Interviewer: What surface of the target does this binder cover?

Designer: A mostly helical patch, mixing hydrophobic and charged side chains, on the ATP-cone domain of the transcriptional repressor NrdR from Actinobacillus pleuropneumoniae serotype 3. The structures are predicted, and every binding outcome is computed from them rather than measured.

Interviewer: The target sequence is: PYVIKNNGNRVPSDANKLRVSLSRALEKRPVSADDLEKAISKIIIQLQSTGEREVPSKLVGSLAMDALKQLDKVAYIRFASVYLSFDDIEE

The starting antibody Fv is: VH: QITLKESGPTLVKPTQTLTLTCTFSGFSLSTGYVDVSWIRQPPGKALEWLALIYWAGEKENNPSLKSRLTVTKDTSKNQVVLTMTNMDPVDTATYYCARVKGWGYFAYWGQGTLVTVSS VL: DIQMTQSPSSLSTSVGDRVTITCRASQGIIRGLAWYQQKPGKAPKLLIYEASNLQSGVASRFSGSGSGTDFTFTISSLQPEDVATYFCQQYDRFPSTFGQGTKLEIK

Backbone model:
Amino acid sequence: PYVIKNNGNRVPSDANKLRVSLSRALEKRPVSADDLEKAISKIIIQLQSTGEREVPSKLVGSLAMDALKQLDKVAYIRFASVYLSFDDIEE
Amino acid sequence: QITLKESGPTLVKPTQTLTLTCTFSGFSLSTGYVDVSWIRQPPGKALEWLALIYWAGEKENNPSLKSRLTVTKDTSKNQVVLTMTNMDPVDTATYYCARVKGWGYFAYWGQGTLVTVSS
Amino acid sequence: DIQMTQSPSSLSTSVGDRVTITCRASQGIIRGLAWYQQKPGKAPKLLIYEASNLQSGVASRFSGSGSGTDFTFTISSLQPEDVATYFCQQYDRFPSTFGQGTKLEIK
Repeated sequence: PYVIKNNGNRVPSDANKLRVSLSRALEKRPVSADDLEKAISKIIIQLQSTGEREVPSKLVGSLAMDALKQLDKVAYIRFASVYLSFDDIEE
Repeated sequence: QITLKESGPTLVKPTQTLTLTCTFSGFSLSTGYVDVSWIRQPPGKALEWLALIYWAGEKENNPSLKSRLTVTKDTSKNQVVLTMTNMDPVDTATYYCARVKGWGYFAYWGQGTLVTVSS
Repeated sequence: DIQMTQSPSSLSTSVGDRVTITCRASQGIIRGLAWYQQKPGKAPKLLIYEASNLQSGVASRFSGSGSGTDFTFTISSLQPEDVATYFCQQYDRFPSTFGQGTKLEIK
């Protein structure tokens, strides 16, 4: 499916972009490459199961955070800092 | 507007413990997903990242200084505190607190406080 | 630790000239690279984040590019107020590390 960003633009979903984002959160964390790939696959399946051609980026972000909660607490905390810290909105 | 201000002693003797406080204005540490870092800069030298405390309270310390550093957060006072033990003249530097943005860059810095370590 | 090496260490050039400063990382990084301006007695000012994104409120003459180990910072047309020290930061891996700086002066 396509991802609708906060600015309204559409981009195709991309497992590599998700892998990069999750890998950044998991830097120095004791999580195997197999567990990361399983989490990515689960997120992609969850997005496909909505049946929607387009999904908001907030949904992708929340699924990523749910996956990170299961994988590693510190990675989740780091990702939440990036995704939820909201005090400087570009107008 | 978010502002940060470092406070603490400007002169410390070798072997003493340094305690610096970063006070936030214009934003609440208790209600945001705000991560805070401490960075120092010796006179004429490169910046050195010291430590990070995440919004949830988890911490990261620079491994080169790990046992010397403690970072704590007091959300009721809107403050983050750095403690650094066993100060040495090589630790003379300007100490900054900064709010972490994104994956680890610093858009909001305190003005810095110069700490001199000398006998 | 990832060591960041800047070049040149100092640069003297004329108003209107194009300025290029480079940072090399000792290991490949993704996009966690920022550029800062620092004037004497002042805290650093963020100019560029994620290698190429211009920080809000920063003049468009500043830009950044690069990937992997080689990163470039450019001032397209030097202005008098750009006299400062410039340095990079990598923040992809702990500990975050900074370049040693490039002192920029006007002839």

Binder residues carry a VH or VL label, and numbering is sequential along each chain. Each design is compared with the parent, the best so far.

VH Trp103, in CDR-H3, rests against target Arg24, Ala25, Phe79 and Val82. How does W103L affect binding strength?

Designer: Predicted strength falls sharply, and no reliable pose emerges. Leucine is hydrophobic too, but probably cannot cover the same area as the indole ring.

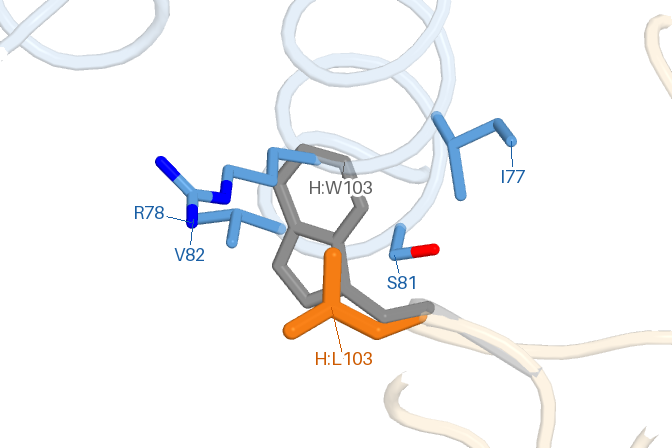
VH W103L, with the old side chain in gray, the new one in orange, and target Ile77, Arg78, Ser81 and Val82 in blue. Throughout, dashed lines are the polar contacts of just the one model drawn; only those that persist from model to model count as bonds in the text.

Interviewer: With valine replacing that same ring, does VH W103V hold the target more tightly?

Designer: Seemingly not; its modelled grip loosens greatly, with no convincing placement on the target. Short, branched valine presumably cannot span the two helices that tryptophan touches.

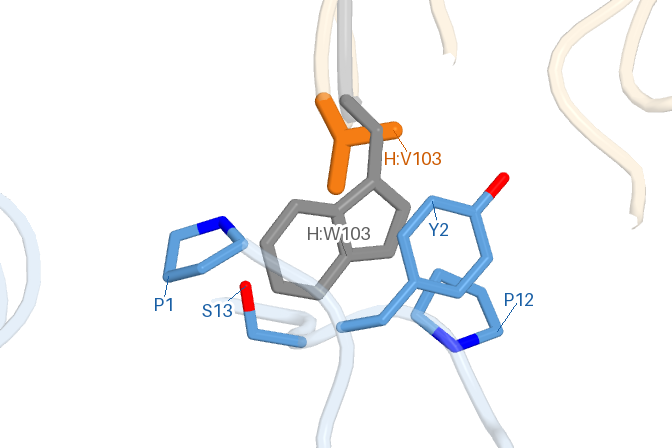
VH W103V, with target Pro1, Tyr2, Pro12 and Ser13.

Interviewer: VL Glu50, in CDR-L2, forms a salt bridge with target Arg24. Where does E50W land relative to the parent?

Designer: Far below it in the predictions, and the pose is uncertain. The cause could be the lost charge, the added bulk or both.

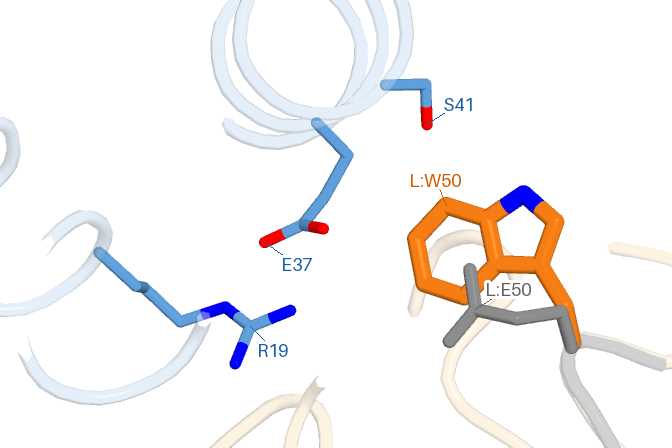
VL E50W, with target Arg19, Glu37 and Ser41.

Interviewer: VH Tyr108, in CDR-H3, leans on target Asp88 and hydrogen-bonds to it. Y108H: keep or toss?

Designer: Either; predicted binding is about the same, so the parent stays. Histidine makes no lasting target contact, and VH Arg99 loses its hydrogen bond to target Ser85, suggesting these contacts contribute little.

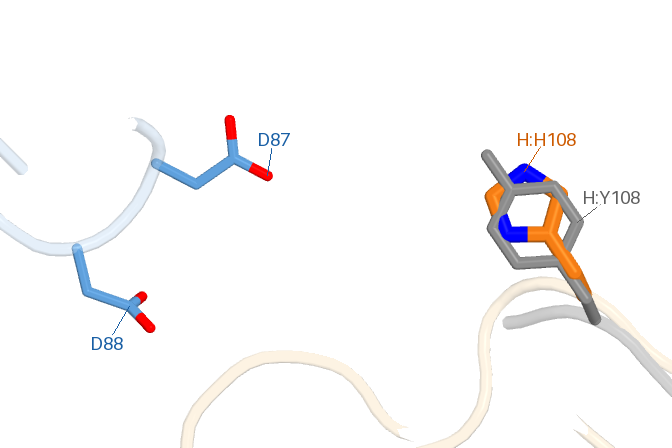
VH Y108H, with target Asp87 and Asp88.

Interviewer: VH W103D puts an acid in place of the ring lying against target Phe79 and Val82. Weaker or stronger?

Designer: Much weaker, as computed, with no dependable pose. Aspartate is small and costly to strip of water, probably a poor match for those nonpolar neighbours.

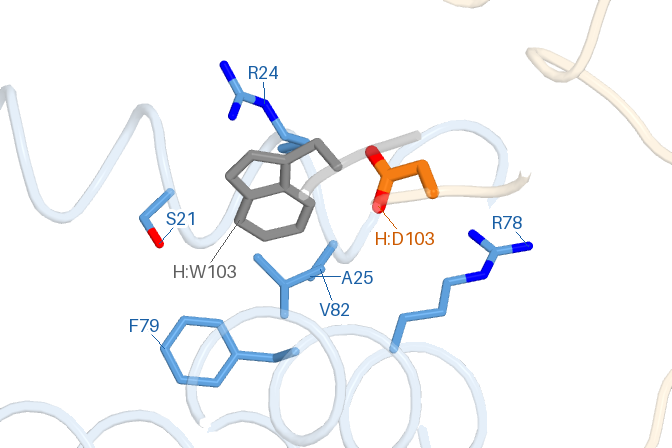
VH W103D, with target Arg24, Ala25, Phe79 and Val82.

Interviewer: VL Tyr91, in CDR-L3, only grazes target Arg24. What does Y91E do to binding strength?

Designer: Predicted strength hardly moves, and tyrosine stays. The glutamate forms salt bridges with target Arg24 and Lys28, and VH gains some contacts, but the bridges from VL Asp92 to target Arg24 and VL Arg93 to target Glu27 disappear. Gains and losses may cancel.

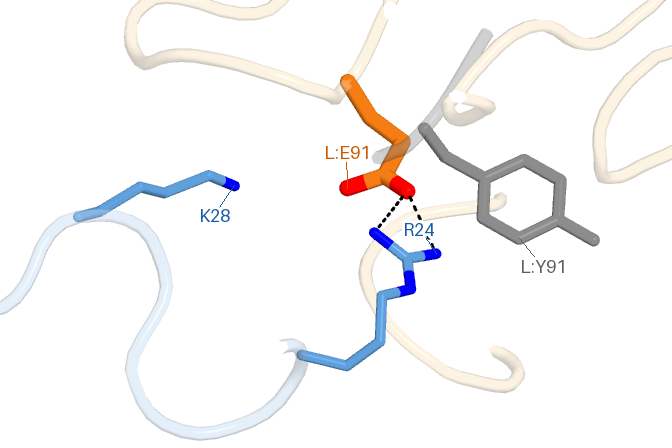
VL Y91E, with target Arg24 and Lys28.

Interviewer: VH Tyr33, in CDR-H1, sits against target Ala80 and Leu84, with a backbone hydrogen bond to Ser85. Does Y33W hold on more tightly?

Designer: Apparently not; the predicted hold is far looser, and the binder has no clear placement. The larger ring may not fit against this helix.

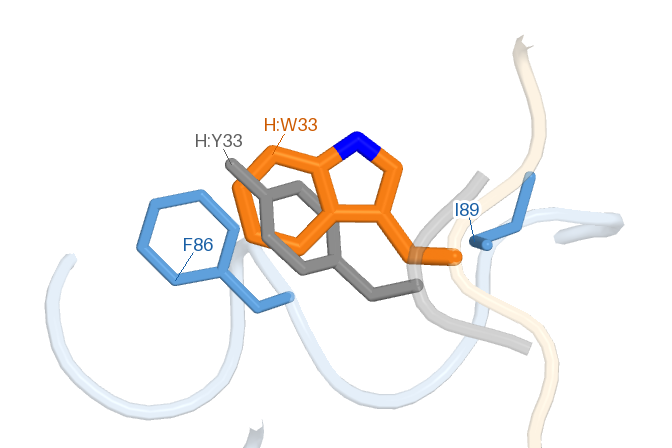
VH Y33W, with target Phe86 and Ile89.

Interviewer: VH W103R swaps the ring spanning two target helices for a long, positive side chain. Where does it land?

Designer: Below the parent in predicted binding. The binder adopts a different pose, where the arginine has no stable target contact. Its charge may be unwelcome near target Arg24 and Arg78.

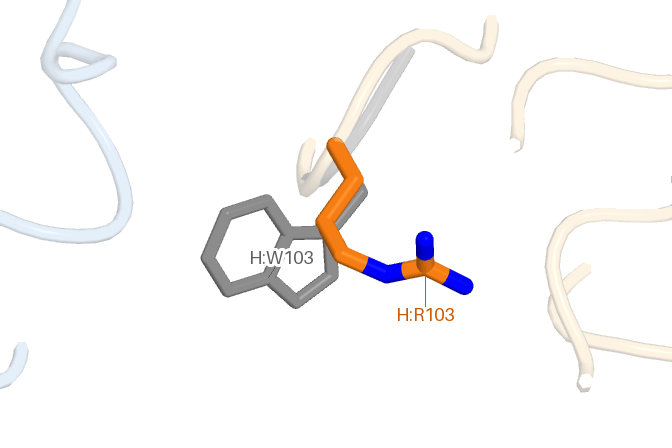
VH W103R in close-up.

Interviewer: VL Asp92, in CDR-L3, makes a salt bridge with target Arg24. Keep or toss D92W?

Designer: Keep; predicted binding improves, and this becomes the parent. Tryptophan lies against target Val20 and Arg24, with a backbone hydrogen bond to Arg24. VH Trp103 gains such a bond too, VL Ile30 reaches target Val20, and VH Glu60 pairs with target Arg78.

The salt bridges from VL Glu50 and VL Arg93 are lost, so the wider packing seems to outweigh several charge pairs. An arginine offers a flat head and a hydrocarbon stem as well as a charge, and both can suit an aromatic ring.

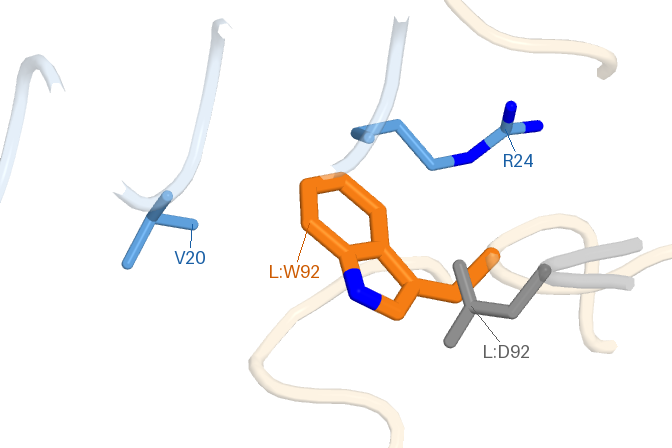
VL D92W, with target Val20 and Arg24.

Interviewer: VH Trp55, in CDR-H2, touches target Tyr76, Ile77, Ala80 and Ser81, hydrogen-bonding to Ser81 and the Ile77 backbone. Is W55F weaker or stronger?

Designer: Far weaker by prediction, without a trustworthy pose. Phenylalanine is smaller and lacks the indole NH, so an aromatic ring alone appears insufficient.

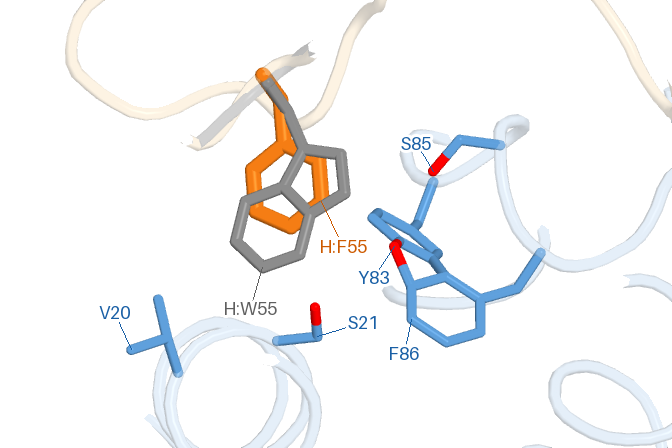
VH W55F, with target Val20, Ser21, Tyr83, Ser85 and Phe86.

Interviewer: In this parent, VH Trp103 adds target Arg78 and that backbone bond with Arg24 to its earlier contacts. What is the impact of W103L here?

Designer: Computed binding strength drops steeply, and the pose is unresolved. The added VL Trp92 apparently cannot make up for the missing ring.

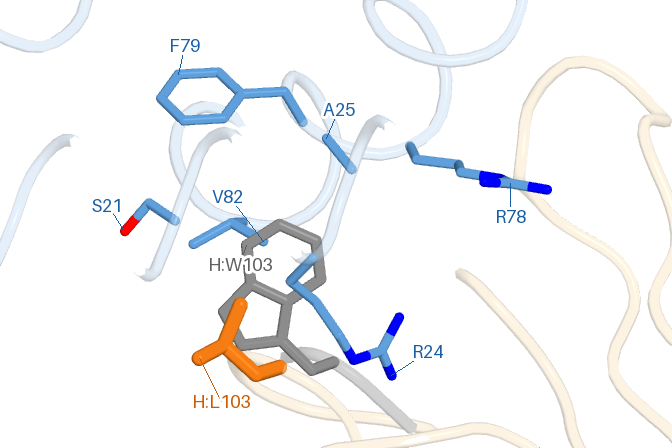
VH W103L, with target Ser21, Arg24, Ala25, Arg78, Phe79 and Val82.

Interviewer: VL Gly32, in CDR-L1, has no consistent target contact. Does G32L grip more tightly?

Designer: Seemingly yes; the predicted grip tightens slightly, and the mutation is carried forward. Leucine meets target Arg24, while VH Trp103 also reaches target Ser21. The new side chain probably fills spare room beside the arginine.

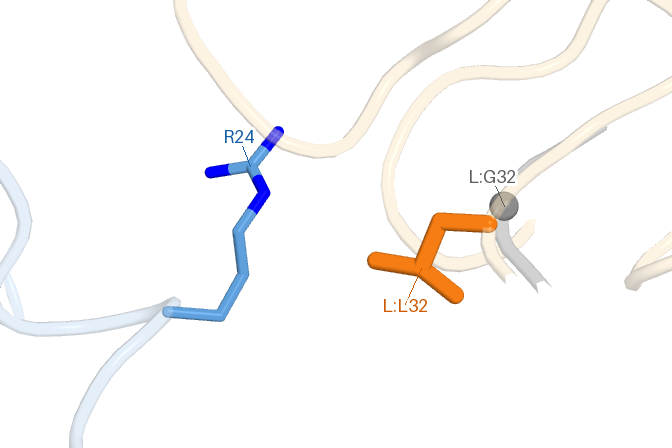
VL G32L, with target Arg24.

Interviewer: Nearby, VL Ile30 touches target Val20. Where does I30E stand against the parent?

Designer: Slightly above it in the predictions, making it the new parent. Glutamate still touches Val20 and adds no salt bridge, so the contacts don't explain the gain.

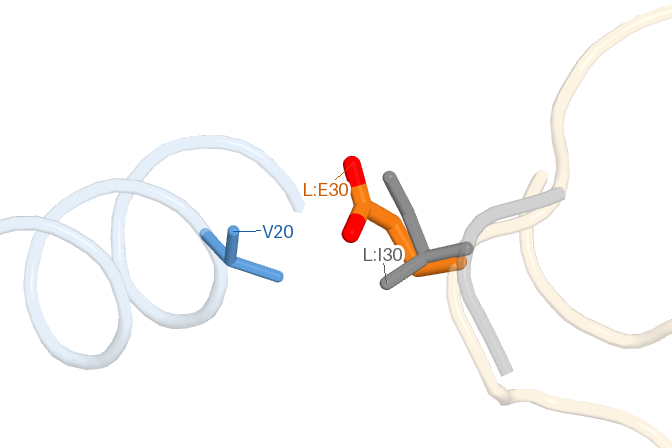
VL I30E, with target Val20.

Interviewer: VL Arg93, in CDR-L3, now rests against target Glu27. Keep or toss the charge reversal R93E?

Designer: Toss; modelled binding worsens. Glutamate pairs with target Lys28, and VH Glu58 with target Lys73. However, VH Glu60 loses its bridge to target Arg78, and VH Trp103 loses target Ser21 and its backbone bond to Arg24. Those losses may outweigh the new pairs.

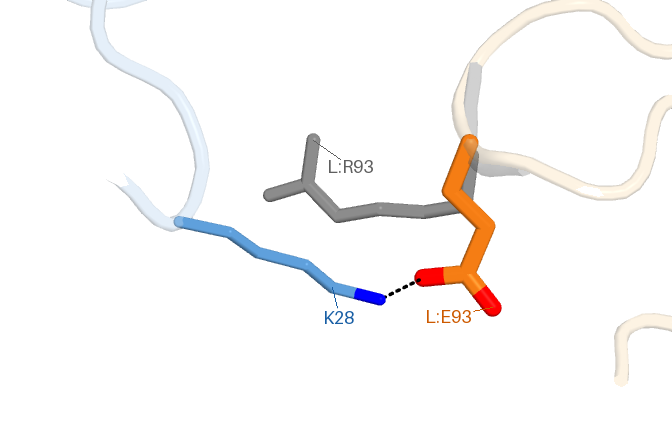
VL R93E, with target Lys28.

Interviewer: The parent's VH Trp103 contacts target Ser21, Arg24, Ala25, Arg78, Phe79 and Val82. Weaker or stronger with W103L in this background?

Designer: Much weaker, the prediction says, again with no settled pose. Even with the VL changes, the interface seems to depend on that broad ring.

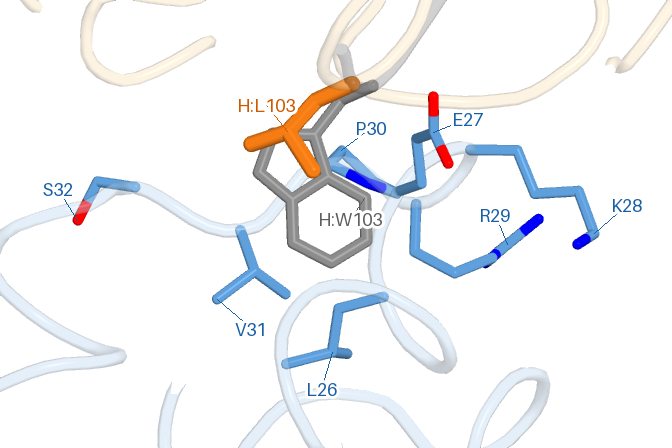
VH W103L, with target residues Leu26 through Ser32.

Interviewer: VL Trp92 covers target Val20 and Arg24. How does the reversion W92D affect binding strength?

Designer: Predicted strength decreases. Aspartate keeps the backbone bond and restores the salt bridge to Arg24, but sits near the like charge of target Glu27. Both it and VL Glu30 lose contact with Val20, and the VH Glu60 bridge goes. This supports packing over charge pairing at this position.

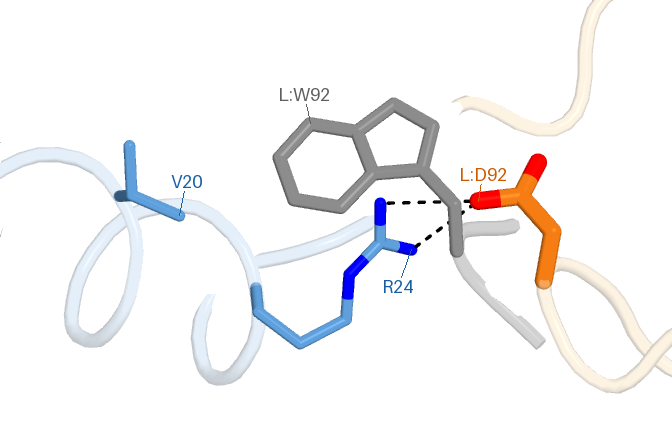
VL W92D, with target Val20 and Arg24.

Interviewer: VH Arg99, in CDR-H3, now just brushes target Ser85 and Asp88. Does R99N hold more tightly?

Designer: Seemingly not; its computed grip stays similar, and arginine remains. Asparagine touches target Phe86, and the start of VH gains contacts, while VH Tyr33 loses target Ala80. This edge of the interface appears tolerant.

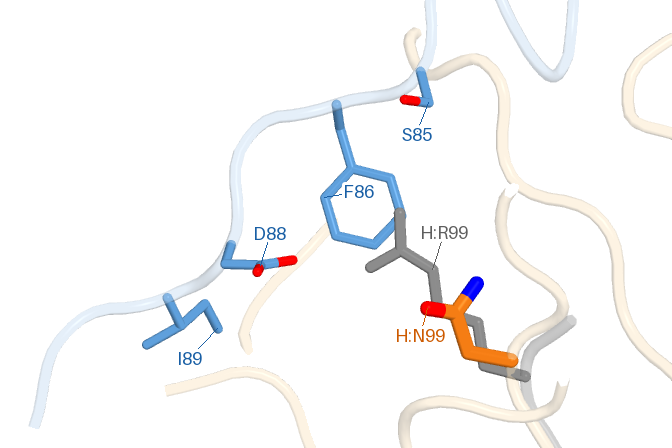
VH R99N, with target Ser85, Phe86, Asp88 and Ile89.

Interviewer: VH Asp35, in CDR-H1, hydrogen-bonds to target Ser81. Where does D35N land?

Designer: On par in predicted binding, so the parent stands. Asparagine keeps the hydrogen bond, suggesting that it needs no negative charge.

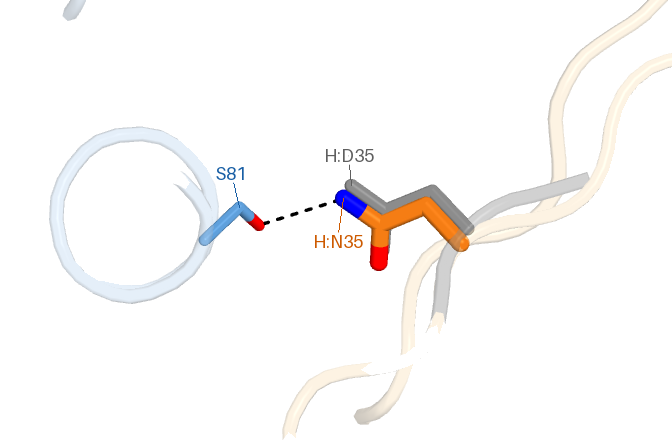
VH D35N, with target Ser81.

Interviewer: Which design comes out best overall?

Designer: The one with VL I30E+G32L+D92W and an unchanged VH. Its predicted binding is far better than the start's, though confidence in the modelled interface is moderate.

Its sequence is: VH: QITLKESGPTLVKPTQTLTLTCTFSGFSLSTGYVDVSWIRQPPGKALEWLALIYWAGEKENNPSLKSRLTVTKDTSKNQVVLTMTNMDPVDTATYYCARVKGWGYFAYWGQGTLVTVSS VL: DIQMTQSPSSLSTSVGDRVTITCRASQGIERLLAWYQQKPGKAPKLLIYEASNLQSGVASRFSGSGSGTDFTFTISSLQPEDVATYFCQQYWRFPSTFGQGTKLEIK

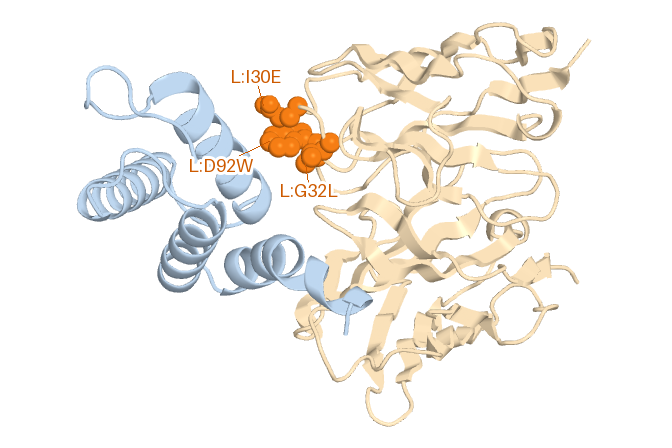
The whole final complex, with the target in pale blue, the binder in pale orange and the VL I30E+G32L+D92W side chains as orange spheres.

Interviewer: So what does this target want from a binder?

Designer: The predictions favor an aromatic core: VH Trp103 spanning the target helices that carry Arg24 and Phe79, VH Trp55 packing and hydrogen-bonding at target Ile77 and Ser81, and VH Tyr33 against target Ala80 and Leu84. Beside it, they favor hydrophobic cover over target Val20 and Arg24, chiefly from VL Trp92, with a little more on Arg24 from VL Leu32. VL Glu30 brings a small, unexplained benefit.

They argue against replacing either of those VH tryptophans, putting tryptophan at VH 33 or VL 50, or placing an acid at VL 92 or 93, near target Glu27. The polar swaps at VH 35, 99 and 108 and VL 91 matter little. On this surface, a new salt bridge is no assurance of better predicted binding, and added bulk seems to help only where there is room for it.